The target is a methyltransferase domain-containing protein from Hyphomonas, or possibly one domain of it: MTDAQYREECPICGGTSFGKGPGERLAVSGRNPRCESCNSLERHRAIRSFFLSLPRQALAPLKVLQFSSDRCVEPAWFSEFEVSVYGSSNSLDLQKIDRPTRAYDLVLCNHVLEHVAYDNSALHELIRVQSNNGGCFLTVPDPMRRPTTVDWGYPDETKHGHYREYGADIEELFARHLDGAYIYKTSLSDPVTLTPDVAFLLLREPIESNAVFSDISAQRI

The starting design was a 90-residue minibinder: MRRDVDDLDDDDKRRVIRWARMFFGDDDFDDELSDELWEKFLAFLRQKQRDRDFDDDFDDDELFELFLQFLAESMGFSPDFIEALRRARR

Computed backbone of the complex, before any changes:
Amino acid sequence: MTDAQYREECPICGGTSFGKGPGERLAVSGRNPRCESCNSLERHRAIRSFFLSLPRQALAPLKVLQFSSDRCVEPAWFSEFEVSVYGSSNSLDLQKIDRPTRAYDLVLCNHVLEHVAYDNSALHELIRVQSNNGGCFLTVPDPMRRPTTVDWGYPDETKHGHYREYGADIEELFARHLDGAYIYKTSLSDPVTLTPDVAFLLLREPIESNAVFSDISAQRI
Amino acid sequence: MRRDVDDLDDDDKRRVIRWARMFFGDDDFDDELSDELWEKFLAFLRQKQRDRDFDDDFDDDELFELFLQFLAESMGFSPDFIEALRRARR
């Protein structure tokens, strides 16, 4: 990699000033990871860049449910956009989403799965609420960092209320609980730090028939 | 209870930081970033007060709306996103 490949502007807000992350953290590259204008980190920008690469006309008709308040996407890109914010009146339980079956064309579940007690129930719900040709875009913290998930089984306050740290074996969780679904892995990259990441696409139908994801580079898992 | 910007206390700070953690994600928010956000928000409130954009004092609901304005004006949240966040709280 060369310095010529690093972008100077945050893809979320256009800001050009970056500082250290939480706990004085630097990106893997040694660059400052936190946009000082919008507070975005590597994962937010990587997801944003992924969606910026998609044709806007593919996004425009979608009814979207997002389980976080991050700015990885913009509501104006979609026909409908709903946010579930923890501790609010619209705080949906991922393990039993109080919404109809097939209600959404796209479900965004970014860094949420690690916060629930029963991730198997959550995964079933994420499929259930998708329309027939819908999809779920799912990320968890750095699952490729370790081979095996460590699950302590309770919400550890010293770890931000997480129940577990997912490893690369998260693919086995999908296989165990989402039989009959079409599961894909795609690469993400933060253009500011070139930090790599991964996202999982949990689909009801093969990716080739998906109006949003059919042209992306993804590996079926 | 109604307050002036100069009368905001540790309880007000905790409330605003709780809203921030709710909207930015608890995983991404340590004590140093919390203090930084709080100072930025106070600077925003003082600027609004100098520009006479709000009453000299305010209640908790008005403070929340000022926080949403801060997100829009200082952190670049779109109007549609601010409305989505407002709906999520109500």

The site consisted mostly of target loops. Near its middle, the target's stretch from S69 to P75 met the binder's M75, F77, S78 and F81. To one side, the binder's fourth helix lay along the target's F81, V85 and S88 to N90. To the other, acidic binder residues faced the target's R34, R43, H160 and H162.

All structures and binding effects described here were computed, and none was measured. Each variant was made from, and compared with, the best design so far, called the reference. Mutations always refer to the binder.

## Variant 1: D26S and R87Q

D26S with R87Q was predicted to leave binding about the same. Loop residue 26 only grazed the target's H160, as either aspartate or serine. In helix 4, R87 had brushed the target's F81 and S89, and glutamine brushed N90 instead. Both positions lay at the fringe, which probably explains why removing their charges mattered little. The starting design remained the reference.

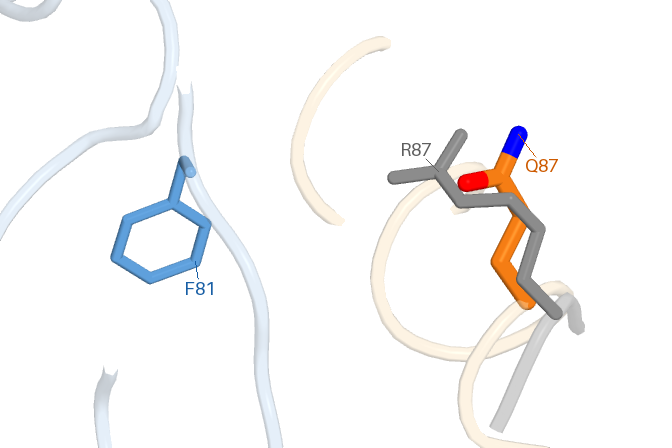
R87Q beside the target's F81, with the old side chain in gray, the new one in orange and target residues in blue. The close-ups each come from a single predicted structure, whose polar contacts are dashed; the description keeps to bonds found in a majority of the models.

## Variant 2: F77H and D80Y

Together, F77H and D80Y were predicted to weaken binding sharply. The binder's F77, in the loop before helix 4, had rested against the target's R71, and D80 against the target's P75. The variant could not be placed reliably, so its contacts are unknown. Histidine may be too polar a partner for the long arginine side chain, or tyrosine too bulky beside the proline. Neither was kept.

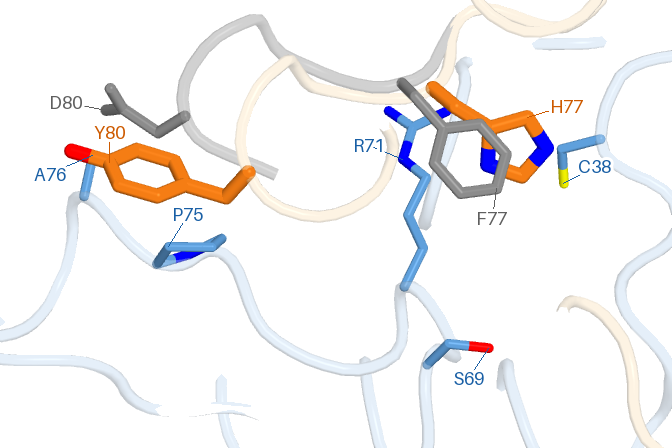
F77H and D80Y with the target's C38, S69, R71, P75 and A76.

## Variant 3: E36F and R87Y

A large weakening of binding was predicted for E36F with R87Y, and the pair was dropped. The binder's E36, in helix 2, had formed a salt bridge with the target's R34, which phenylalanine cannot do. No trustworthy pose emerged. Since position 87 had accepted glutamine, the lost charge pair is a reasonable suspect, although a tyrosine there could have caused trouble of its own.

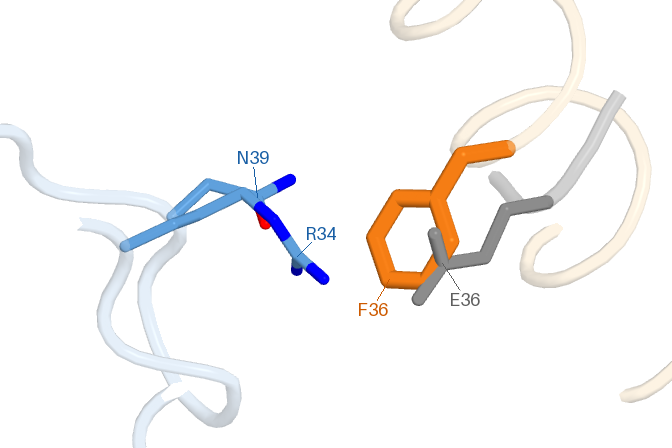
E36F near the target's R34 and N39.

## Variant 4: D26P and F81W

D26P and F81W were predicted to strengthen binding greatly. The binder's F81, in helix 4, had packed against the target's S69, D70, R71 and P75. Tryptophan kept those contacts, reached the target's E74, F81 and V83, and hydrogen-bonded to the backbone of V73. Its larger ring system offers more packing surface, along with an NH donor that phenylalanine lacks.

P26 still only skimmed the target's H160, though the neighbouring binder residue D27 gained a hydrogen bond to the target's H115. The contacts point to tryptophan as the main contributor, but proline may have helped by stiffening its loop. Both were carried forward in the new reference.

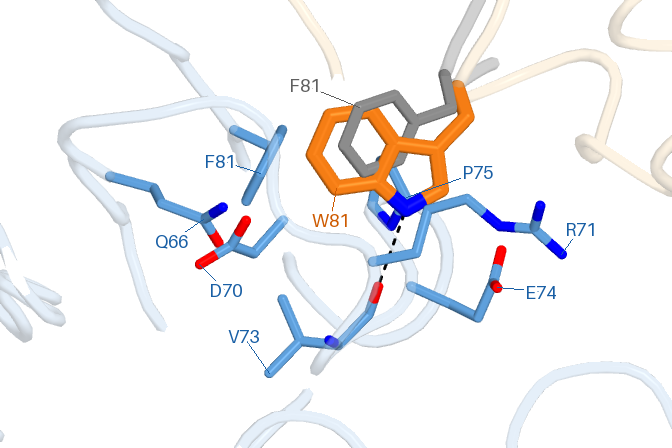
F81W among the target's Q66, D70, R71, V73, E74, P75 and F81.

## Variant 5: F23L and W81N

Combining F23L with W81N was predicted to weaken binding. In helix 1, leucine preserved the backbone hydrogen bond from position 23 to the target's S69, and packed against that serine instead of V85. Asparagine at 81 touched only the target's P75, giving up the rest of tryptophan's packing and the bond to V73. That shrunken contact seems the likelier cause, and the reference stood.

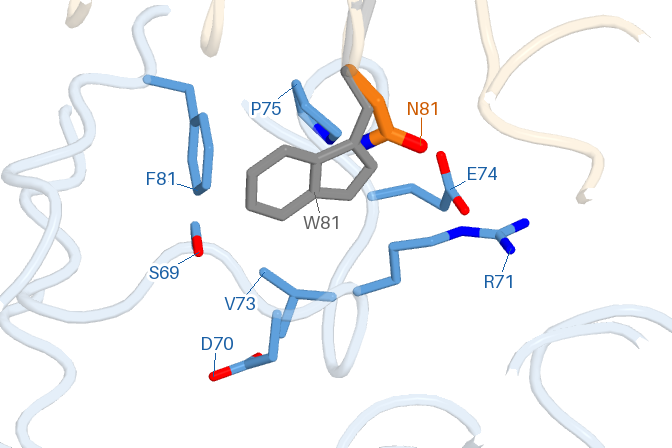
W81N with the target's S69, D70, R71, V73, E74, P75 and F81.

## Variant 6: K40Q and R90L

Binding was predicted to weaken with K40Q and R90L. The binder's K40, in helix 2, had hydrogen-bonded to the backbone of the target's E36, which the shorter, neutral glutamine hardly reached. At the binder's C-terminus, leucine packed on the target's G87 and S88, but the backbone hydrogen bond to S89 disappeared. The new packing apparently did not repay the lost polar contacts, so both mutations were discarded.

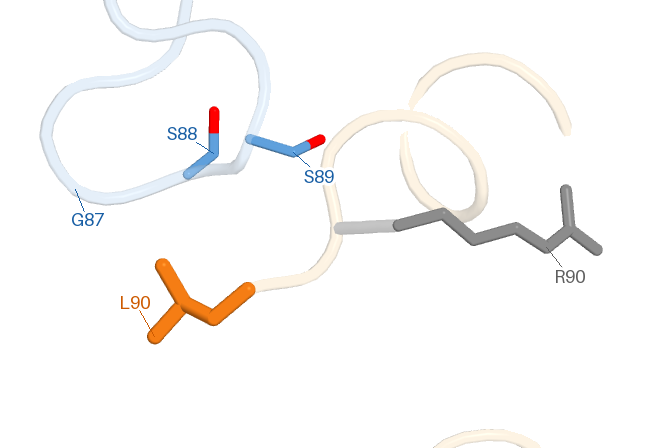
R90L near the target's G87, S88 and S89, with the old binder superimposed on the new pose.

## Variant 7: M75F and F77P

M75F plus F77P was predicted to weaken binding and was not retained. Like methionine, phenylalanine at the end of helix 3 lay against the target's C38 and N39 and made a backbone hydrogen bond to R71. Proline at 77 still touched the target's R71. These local contacts do not explain the result, although farther away the binder's E36 lost its salt bridge to the target's R34.

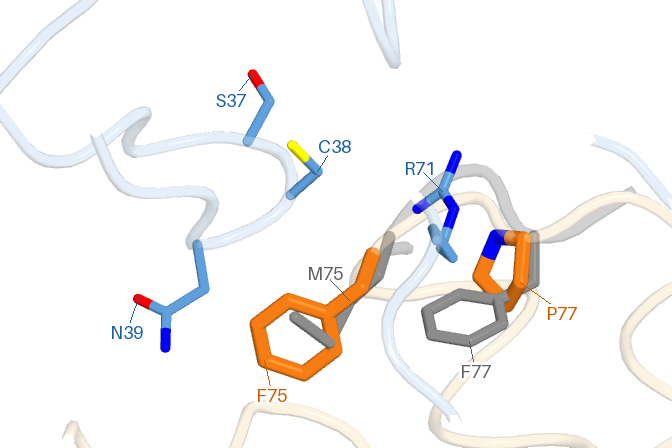
M75F and F77P beside the target's S37, C38, N39 and R71.

## Variant 8: W81Q and A84V

For W81Q with A84V, the prediction was much weaker binding. Glutamine hydrogen-bonded to the target's R71 and E74, but packed only against R71 and P75 and lost the bond to V73. One helical turn along, valine extended alanine's contact with the target's F81 to P75 and V83. The new bonds and extra packing seemingly could not substitute for a broad aromatic ring, and the reference was unchanged.

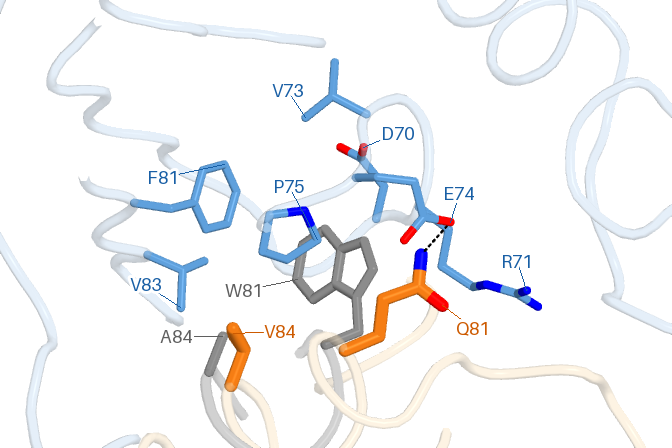
W81Q and A84V with the target's D70, R71, V73, E74, P75, F81 and V83.

## Variant 9: D30P and F77L

D30P and F77L were predicted to weaken binding severely, and no dependable pose was found. The binder's loop residue D30 had packed on the target's P22 and hydrogen-bonded to the backbone of G23. Proline has no polar side chain and restricts loop shape, while leucine at 77 has no flat ring to lay against the target's R71. Either could have been responsible, and both were dropped.

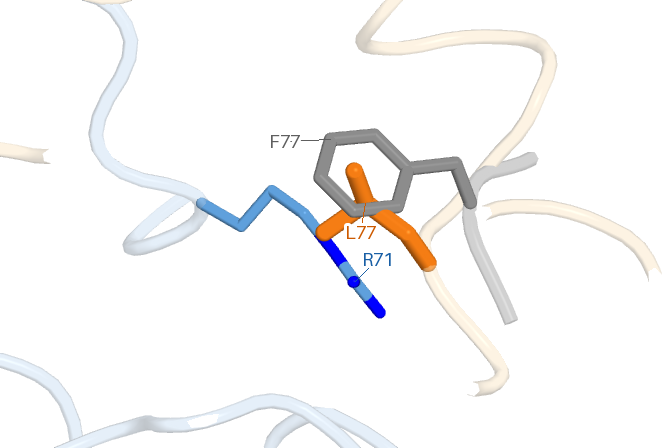
F77L beside the target's R71, with the variant superimposed on the earlier design's pose.

## Variant 10: E32D and W81L

The pair E32D and W81L was predicted to make binding far weaker. Aspartate at 32, in helix 2, left a negative charge near the target's E24, just as glutamate had. Leucine at 81 contacted only the target's R71 and P75 and could offer no side-chain hydrogen bond. Read alongside asparagine and glutamine, this suggests that the position needed tryptophan's size and shape, with hydrophobicity alone being insufficient. The reference stayed.

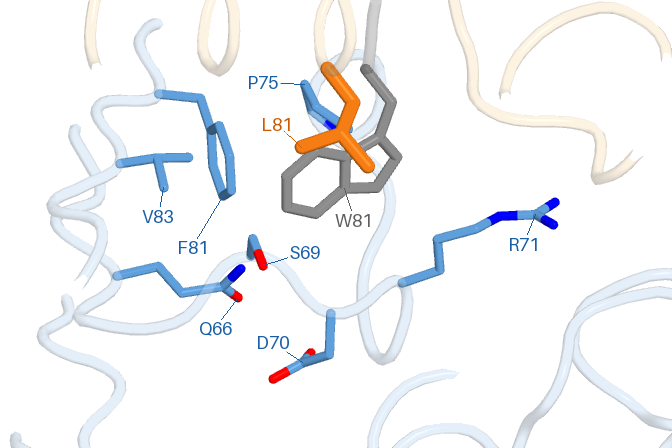
W81L among the target's Q66, S69, D70, R71, P75, F81 and V83.

## Variant 11: M75L and A84F

Much weaker binding was predicted when M75L was joined to A84F. Leucine kept the backbone hydrogen bond to the target's R71 but touched S37 in place of C38 and N39. Phenylalanine at 84 met the target's V83 rather than F81. Both side chains thus changed partners, perhaps because a branched residue at 75 or a bulky one at 84 fitted poorly. Neither was adopted.

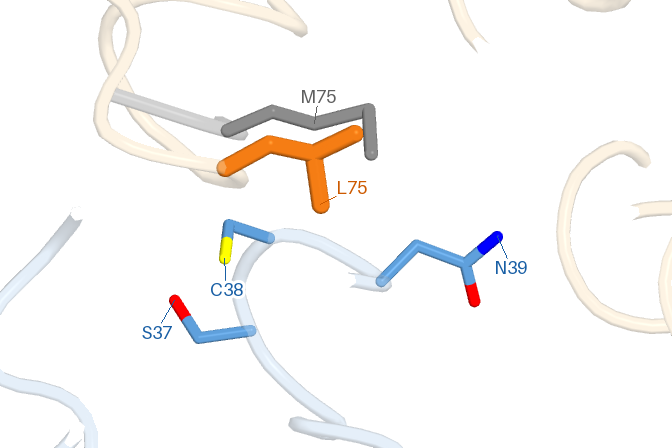
M75L near the target's S37, C38 and N39.

## Variant 12: D27F and D28R

D27F with D28R was predicted to weaken binding. In the loop after helix 1, phenylalanine removed a negative charge near the target's E114 and still packed on H160, but forfeited the hydrogen bonds to H115 and H162. Arginine at 28 exchanged a salt bridge with the target's R43 for one with D70, also contacting H44 and the backbone of N39. The original aspartates appeared to suit this histidine- and arginine-lined patch better overall, and they stayed.

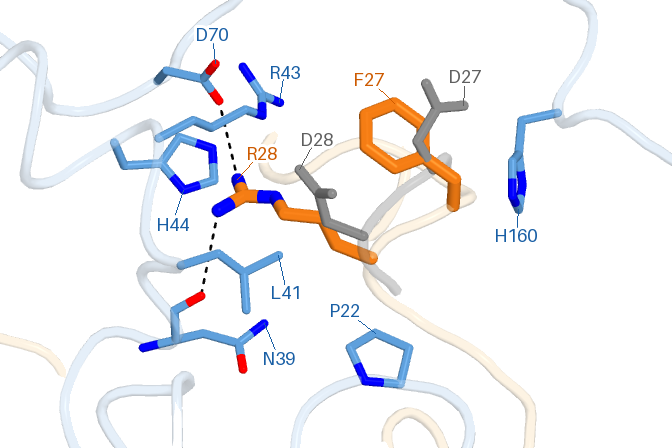
D27F and D28R with the target's P22, N39, L41, R43, H44, D70 and H160.

## Variant 13: D27E and F77R

D27E and F77R were predicted to weaken binding substantially, leaving no reliable pose. Glutamate preserved the charge at 27, but its extra length may have misaligned it with the target's histidines. Arginine at 77 would have put a positive charge where phenylalanine had leaned on the target's positive R71. Repulsion is plausible, though it was not tested separately. The reference was retained.

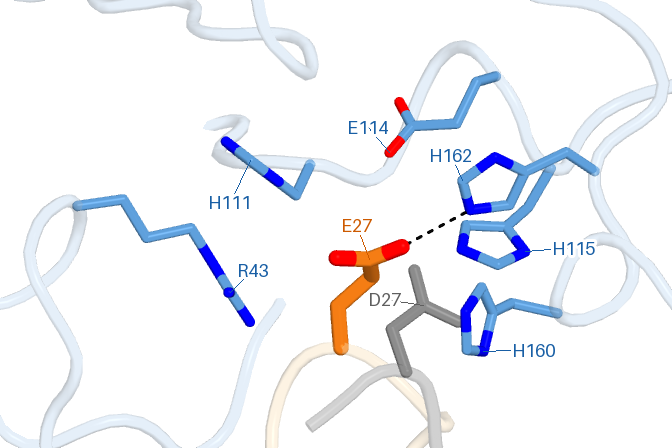
D27E near the target's R43, H111, E114, H115, H160 and H162.

## Variant 14: D28L and S78R

A steep weakening of binding was predicted for D28L with S78R, which were both rejected. The binder's D28 had packed on the target's L41 and paired with R43, and its loop residue S78 had hydrogen-bonded to the target's E74. Leucine cannot form the salt bridge, and arginine, although opposite in charge to E74, may be too long for serine's place. The pose was too uncertain to distinguish these explanations.

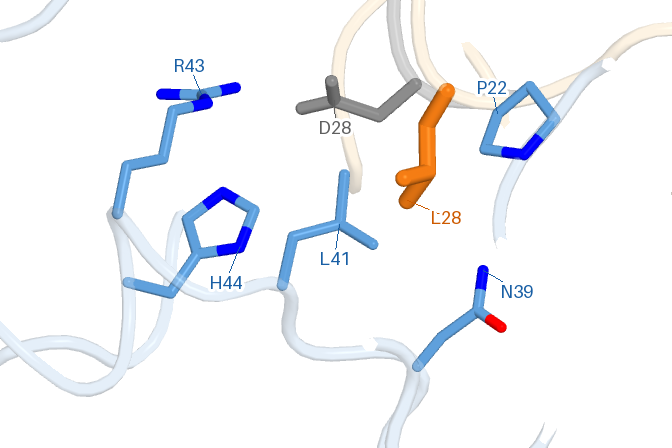
D28L with the target's P22, N39, L41, R43 and H44.

## Variant 15: E32K and A88L

E32K together with A88L was predicted to strengthen binding. Lysine at 32 turned the like-charge encounter with the target's E24 into a salt bridge. Near the end of helix 4, leucine widened alanine's packing on the target's V85 to include V83 and S88, while its backbone hydrogen-bonded to S89. The binder's R87 and R90 also gained contacts with that target loop, although D27 lost its bond to the target's H115. Charge pairing and fuller packing may both have contributed, and this variant became the reference.

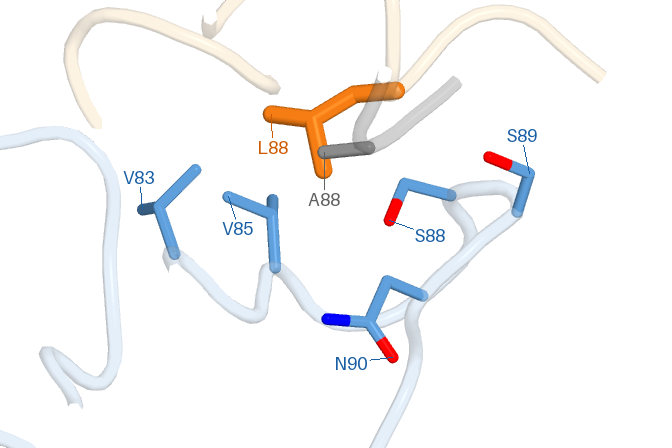
A88L beside the target's V83, V85, S88, S89 and N90.

## The final design

The best design overall was variant 15, which carried D26P, E32K, F81W and A88L. It had a confidently modelled interface and was predicted to bind far more strongly than the starting design.

Final sequence: MRRDVDDLDDDDKRRVIRWARMFFGPDDFDDKLSDELWEKFLAFLRQKQRDRDFDDDFDDDELFELFLQFLAESMGFSPDWIEALRRLRR

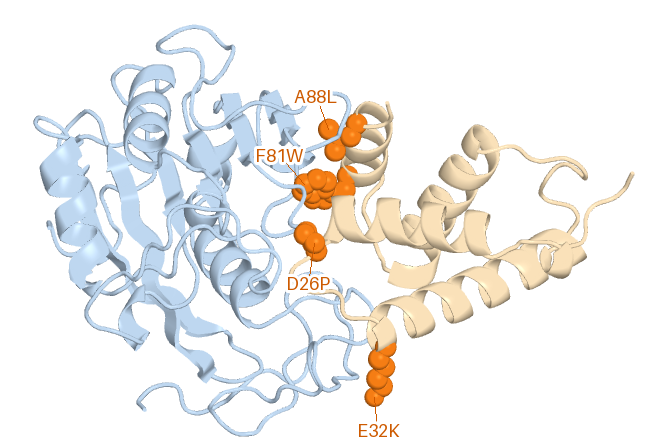
The final complex, with the target in pale blue, the binder in pale orange and the side chains that differ from the start as orange spheres.

## What this target wants

Because mutations came in pairs, preferences at single positions are inferences. Most clearly, the predictions favor tryptophan at binder position 81, spanning the target's S69 to P75 and donating a hydrogen bond to the V73 backbone. Around it, they favor methionine at 75 against the target's C38 and N39, phenylalanine at 77 against R71, a small residue at 84, and leucine at 88 against V83 and V85.

On the polar side, the predictions favor complementary partners: binder D27 for the target's H162, D28 for R43, K32 for E24 and E36 for R34. They also favor keeping the hydrogen bonds from the binder's D30, K40 and S78. Fringe positions 26 and 87 appeared more permissive, with proline at 26 present in the best design.

The changes to avoid, according to these predictions, are shrinking residue 81, replacing F77, and giving up established salt bridges or hydrogen bonds for hydrophobic bulk.